The target is the ATP-dependent Clp protease adapter protein ClpS.

Target sequence: MGAAGRESEGAVVSEKKKQTKRPSMYKVLLHNDDYTTMDFVVMVLETIFQKSVEEATLIMLNVHEQGRGVAGIYPRDVAETKVIMVSDLARKNEYPLRCSFEKT

Starting binder sequence: DEKFTEEEKKFLEKVIKEYLDPYEEKMTEEELKALEEIKKAIKENDGDAKEILKKFAELFLKIMRKHGKWR

Modelled complex:
Amino acid sequence: MGAAGRESEGAVVSEKKKQTKRPSMYKVLLHNDDYTTMDFVVMVLETIFQKSVEEATLIMLNVHEQGRGVAGIYPRDVAETKVIMVSDLARKNEYPLRCSFEKT
Amino acid sequence: DEKFTEEEKKFLEKVIKEYLDPYEEKMTEEELKALEEIKKAIKENDGDAKEILKKFAELFLKIMRKHGKWR
Repeated sequence: MGAAGRESEGAVVSEKKKQTKRPSMYKVLLHNDDYTTMDFVVMVLETIFQKSVEEATLIMLNVHEQGRGVAGIYPRDVAETKVIMVSDLARKNEYPLRCSFEKT
Repeated sequence: DEKFTEEEKKFLEKVIKEYLDPYEEKMTEEELKALEEIKKAIKENDGDAKEILKKFAELFLKIMRKHGKWR
């Protein structure tokens, strides 16, 4: 108990990383802006986050009313992938929609 | 046959007042009837929340597409 961040200090050590057995979960967040349409946000939620139209509409309203809303909760690598997919789709459609993830 | 939590109920009532009520004079008779049924169902909260939410979403998106200045 006590060894701290050896990876950050420049020592070259071949070691077996500690295995985590319970993956951390991350919220994926959509952020409000003045240009992305409600229909686009609903479509993103339906297609990328597999939400029903009624859930997507409620999440979209949370984003608009509260500045941001939770689109889903996933392990880190899935959350990262969701953020990338949203960013790519938004830019292809010329929307500034921002998506991020954070640990729950 | 899930029910709305109090928080969900308050949020939906706020959204209806803010975004749907202002367009009542532009709604058809059928849309007005749907709105009143949705309001009653949310207030009473004795039906299936998922079905009520589906009807709400259909009406909301329809009205915002026709009349809204949201985006």

Nothing here was measured: the structures and all effects on binding are a prediction model's estimates, presumably reasonable ones.

The first step, Val15Trp in the binder's first helix, came out far behind the starting design in the prediction. Valine had rested against the target's Leu61, and with tryptophan there was no reliable binding pose at all. The indole was probably too large for a space that suited a small branched side chain.

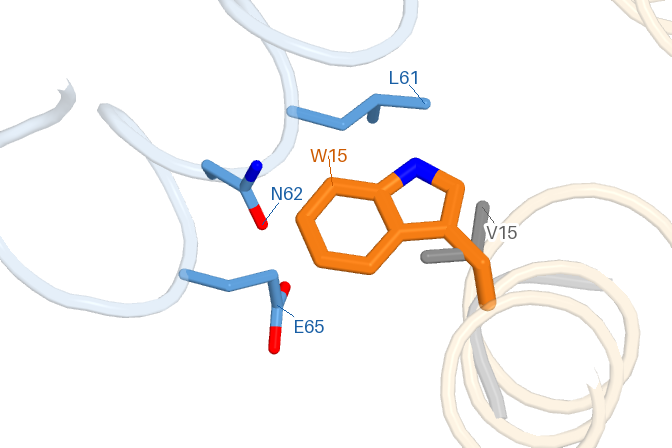
Val15Trp, laid onto the earlier pose, near target Leu61, Asn62 and Glu65, with the old side chain gray, the new one orange and target residues blue. In every panel, a dashed line is a polar contact in that particular model; the description keeps to bonds found in a majority of the models.

Met64Phe and Arg65Lys, made together in the binder's third helix, also fell far behind. Phenylalanine kept methionine's contact with target Met38 and reached Asp39, but lysine only grazed Asp39, where arginine had formed a salt bridge. Either the lost ion pair or the stiffer ring could have been responsible.

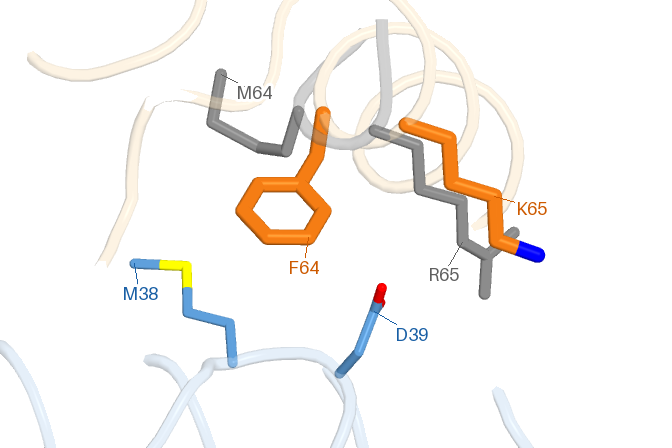
Met64Phe and Arg65Lys beside target Met38 and Asp39, with the old binder laid onto the new pose.

Tyr19Leu, in the first helix, came out behind the current lead, which was still the starting design. Tyrosine had lain against the target's His64 and Glu65 and hydrogen-bonded to both, whereas leucine just brushed target Leu61 and Glu65. In this setting, it apparently found nothing to replace those bonds.

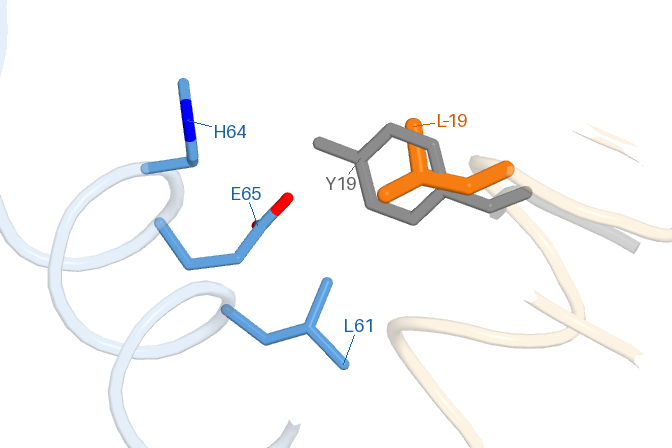
Tyr19Leu with target Leu61, His64 and Glu65.

With Arg65Tyr, the design dropped far behind in the prediction. Tyrosine made no consistent contact with the target, and the salt bridge to its Asp39 was gone, although the binder's Trp70 now touched that aspartate. Both replacements of Arg65 had lost the ion pair, suggesting that arginine's reach and charge mattered here.

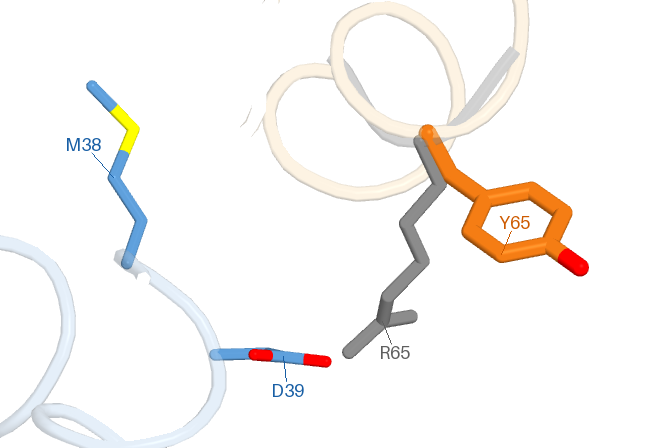
Arg65Tyr near target Met38 and Asp39.

Arg71Gly, at the end of the binder's C-terminal tail, left the design far behind as well. Arginine had lain along target Thr36 and Thr37 and hydrogen-bonded to the Thr36 backbone. Glycine held on to nothing, so the tail presumably needed a side chain here to anchor it.

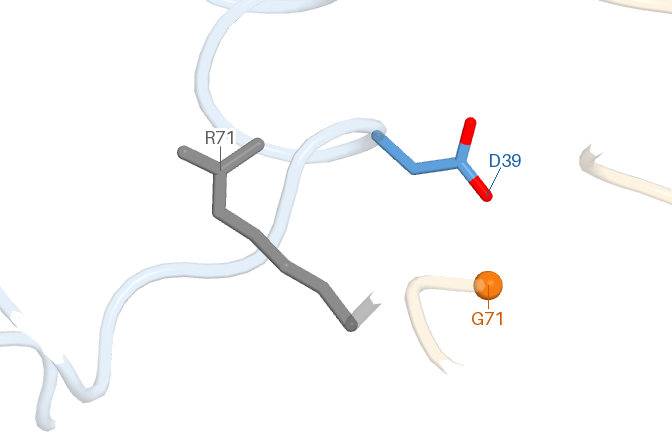
Arg71Gly near target Asp39, with the old binder laid onto the new pose.

The next step, Phe11His in the first helix, came out behind. Phenylalanine had covered the target's Leu58, Leu61, Asn62 and Glu65, and histidine exchanged all that for a hydrogen bond to Glu65. The binder's Lys14 and Tyr19 also lost their hold on this glutamate. Despite small gains elsewhere, a polar ring seemed a poor substitute on a partly greasy patch.

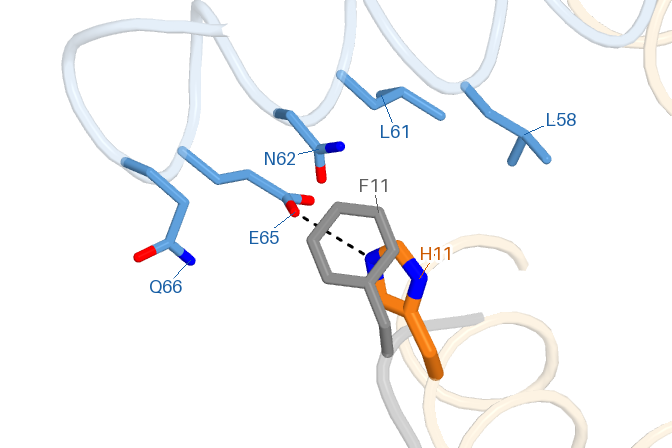
Phe11His among target Leu58, Leu61, Asn62, Glu65 and Gln66.

Trp70Lys, in the tail, came out ahead in the prediction and became the current lead. Tryptophan had been nestled against the target's Met38, Met60, Leu61 and His64. Lysine gave up that packing, but its backbone hydrogen-bonded to the backbone of Met38, and the binder's Arg71 gained a salt bridge with target Asp34. Removing the bulky ring may have let the tail settle more favorably along the target's loop.

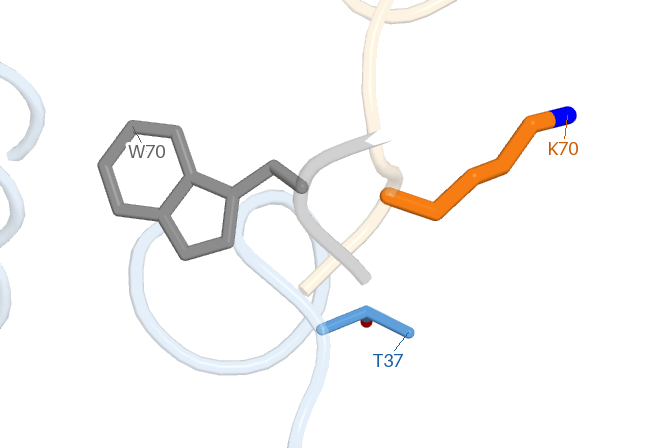
Trp70Lys beside target Thr37, with the old binder laid onto the new pose.

Leu12Phe, in the first helix, fell far behind this new lead. Leucine had scarcely reached target Leu58; phenylalanine pressed against it, while the binder's Phe11 lost contact with target Asn62. These small shifts do not explain so large a setback, though the ring may have crowded the binder's own helices.

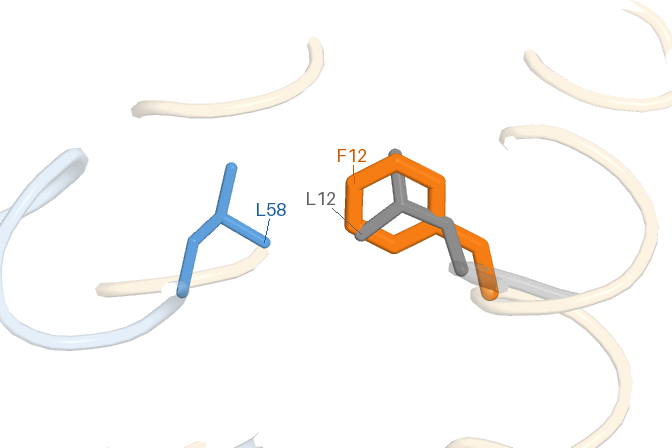
Leu12Phe next to target Leu58.

The prediction also put Leu53Tyr, in the third helix, far behind. Leucine had touched both Glu54 and Leu58 of the target, and tyrosine kept only Leu58. The binder's Phe11 came away from Leu58, and its Arg71 lost the salt bridge to Asp34 while gaining contact with Thr37. The larger side chain may have shifted how the whole binder sat.

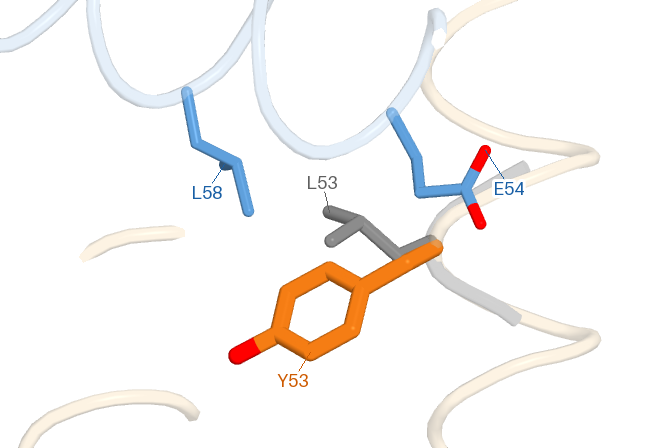
Leu53Tyr with target Glu54 and Leu58.

Changing the binder's own Leu61 in the third helix, Leu61Tyr, put the design far behind too. Leucine had sat loosely among target Asp39, Val42, Val53 and Thr57, while tyrosine leaned on Thr57 and hydrogen-bonded to it. Although Arg71 gained a hydrogen bond to target His64, the binder's Lys70 lost its backbone bond to Met38, and its Ala57 and Arg65 lost packing. The ring seemed to fit only at the expense of other contacts.

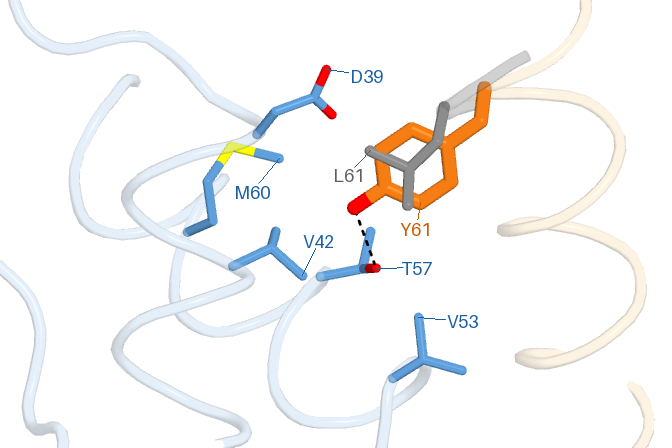
Binder Leu61Tyr among target Asp39, Val42, Val53, Thr57 and Met60.

Phe60Tyr added only a hydroxyl to the third helix, yet came out far behind. Phenylalanine had contacted target Met38 and Leu61; tyrosine retained just Leu61, and the binder's Leu61 took up contact with Met38. A hydroxyl is costly to bury without a partner, a likely problem on this hydrophobic surface.

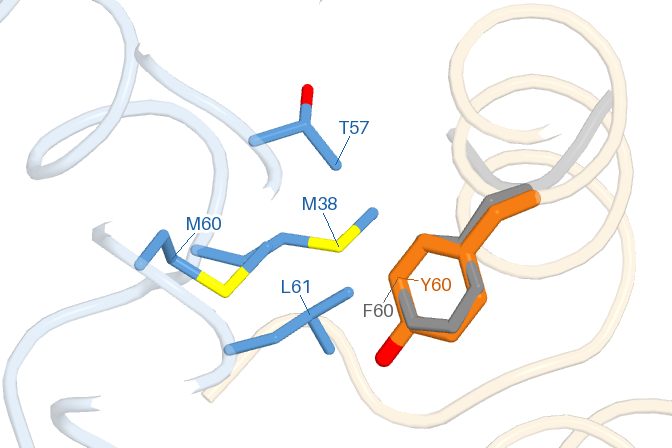
Phe60Tyr facing target Met38, Thr57, Met60 and Leu61.

The pair Leu12Arg and Lys54Arg, in the first and third helices, ended far behind the current lead. The binder's Leu12 had been at the fringe of target Leu58, and its Lys54 had lain against target Glu54. The variant had no trustworthy pose, so neither change could be singled out, although position 12 had now fared badly with both larger replacements.

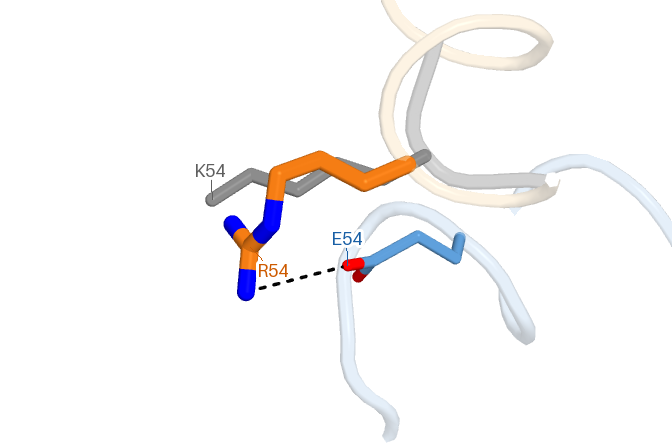
Lys54Arg near target Glu54.

Lys70Phe returned an aromatic ring to the tail and landed far behind in the prediction. Phenylalanine packed against target Met38 and Asp39, but the backbone bond to Met38 disappeared. The binder's Arg71 also lost its hydrogen bond to the Asp34 backbone, and Arg65 its packing against Asp39. As with tryptophan, a ring here appeared to hinder the tail's fit along the loop.

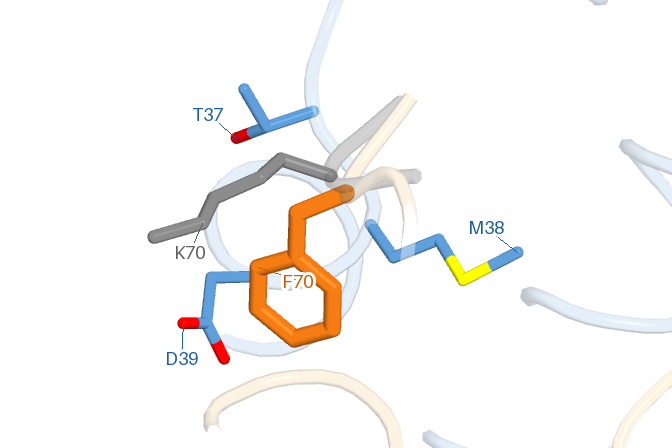
Lys70Phe beside target Thr37, Met38 and Asp39.

Arg71Leu came out ahead and took over as the current lead, retaining Lys70. Arginine had lain against target Asp34 and Tyr35, holding Asp34 by a salt bridge and a hydrogen bond to its backbone. Leucine instead tucked in among the target's Asn32, Thr36, Val41, Met60 and Val63, and its backbone hydrogen-bonded to the Thr36 backbone and to His64. The third helix gained contacts with target Val42, Val53 and Met60, while the binder's Phe11 lost several. The likeliest explanation was that leucine filled a largely hydrophobic pocket that arginine had not entered and glycine could not fill.

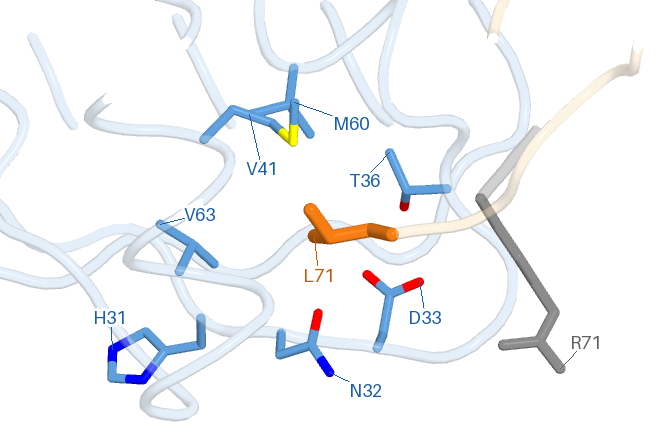
Arg71Leu with target His31, Asn32, Asp33, Thr36, Val41, Met60 and Val63.

Another change in the tail, Lys69Leu, slipped behind. Both residues packed against target Met38 and made the same backbone hydrogen bond to it. The first helix gained contacts around target Asn62 and Glu65, while binder residues 53, 57 and 70 each lost one. The contacts offered no clear reason for the outcome.

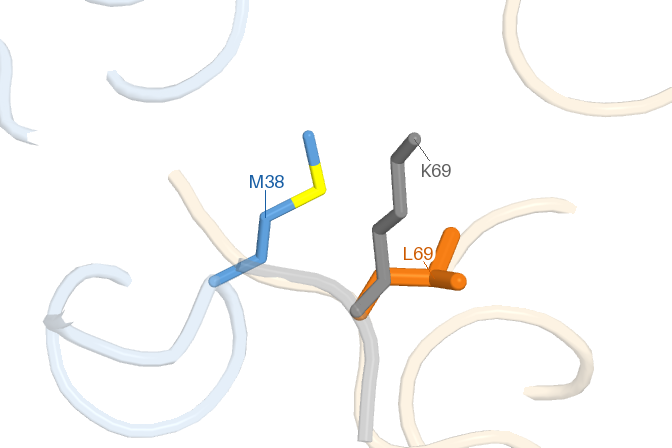
Lys69Leu against target Met38.

Phe60Leu likewise came out behind in the prediction. In the current lead, phenylalanine spanned the target's Met38, Met60 and Leu61, but leucine reached only Leu61, and the binder's Ala57 drew away from target Val53. Taken with the tyrosine result, this suggested a need for a ring that was both broad and wholly nonpolar.

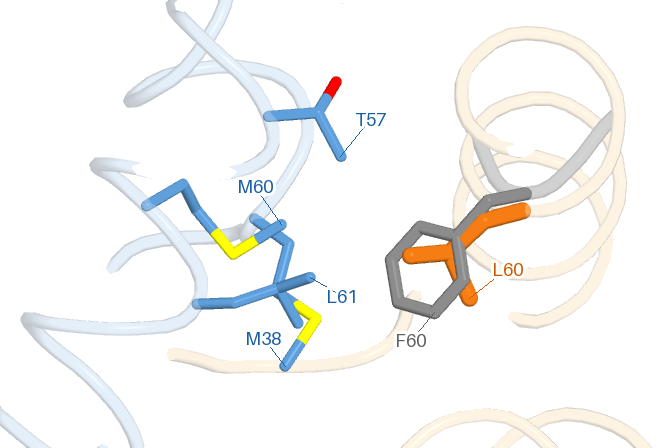
Phe60Leu facing target Met38, Thr57, Met60 and Leu61.

Tyr19Leu and Ala57Val, made together, moved ahead and became the current lead. Leucine gave up tyrosine's hydrogen bonds to target His64 and Glu65, but this time packed against Met38 and His64. Valine, in the third helix, met the same target residues as alanine, Val53, Glu54 and Thr57, perhaps more snugly. The binder's Phe60 gained contact with Thr57, and its Leu71 lost packing against Thr36. Tyr19Leu alone had fallen behind earlier, but the tail had changed since then, so the gain could have come from valine, from leucine's new surroundings, or from both.

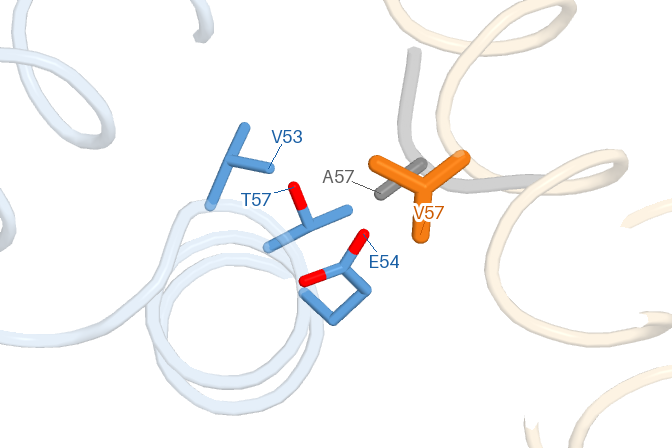
Ala57Val against target Val53, Glu54 and Thr57.

The binder changes Leu61Glu and Lys70His together came out behind. Leucine had rested on target Val42, which glutamate merely skimmed, along with Val53 and Thr57. Histidine kept lysine's contact with target Tyr35 but exchanged Asp34 for Thr37. The binder's Leu19 and Phe60 each lost a contact, while others appeared at target Glu65 and Thr36. A carboxylate beside valines and the loss of a positive charge near Asp34 were both plausible costs, and this step could not separate them.

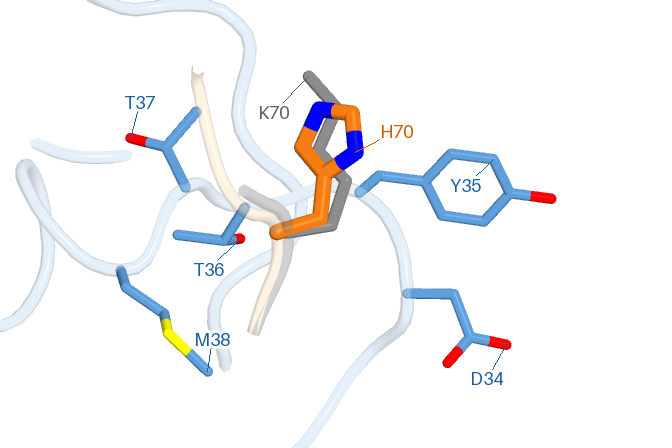
Lys70His along target Asp34, Tyr35, Thr36, Thr37 and Met38.

The best design overall therefore carried Tyr19Leu, Ala57Val, Trp70Lys and Arg71Leu. It came out far ahead of the start in the prediction, with a confidently modelled interface.

Final binder sequence: DEKFTEEEKKFLEKVIKELLDPYEEKMTEEELKALEEIKKAIKENDGDAKEILKKFVELFLKIMRKHGKKL

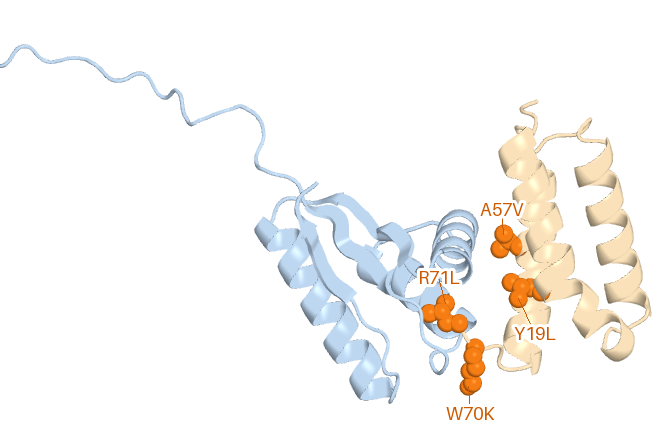
The whole final complex, with the target pale blue, the binder pale orange and the side chains that differ from the start as orange spheres.

Against ClpS, the predictions favored a tail ending in a leucine at position 71, seated among target Val41, Met60 and Val63, with the tail's backbone hydrogen-bonded to Thr36, Met38 and His64. Lysines were preferred at binder positions 69 and 70, the latter lying beside target Asp34 and Tyr35. In the third helix, they favored Phe60 across the target's Met38, Met60 and Leu61, leucines at 53 and 61, and Arg65 paired with target Asp39. In the first helix, Phe11 and a compact Val15 covered target Leu61, while Lys14 paired with target Glu65. The binder's Leu19 and Val57 were supported only as a pair, with the altered tail in place.

The changes to avoid, by these predictions, were larger aromatics at binder positions 12, 15, 53 and 61, an aromatic at 70, polar rings at 11 and 60, a smaller side chain at 60, and glycine or the loss of a side-chain anchor at 71. The target appeared to reward well-sized nonpolar side chains, with positive charges near its acidic residues, more than added bulk.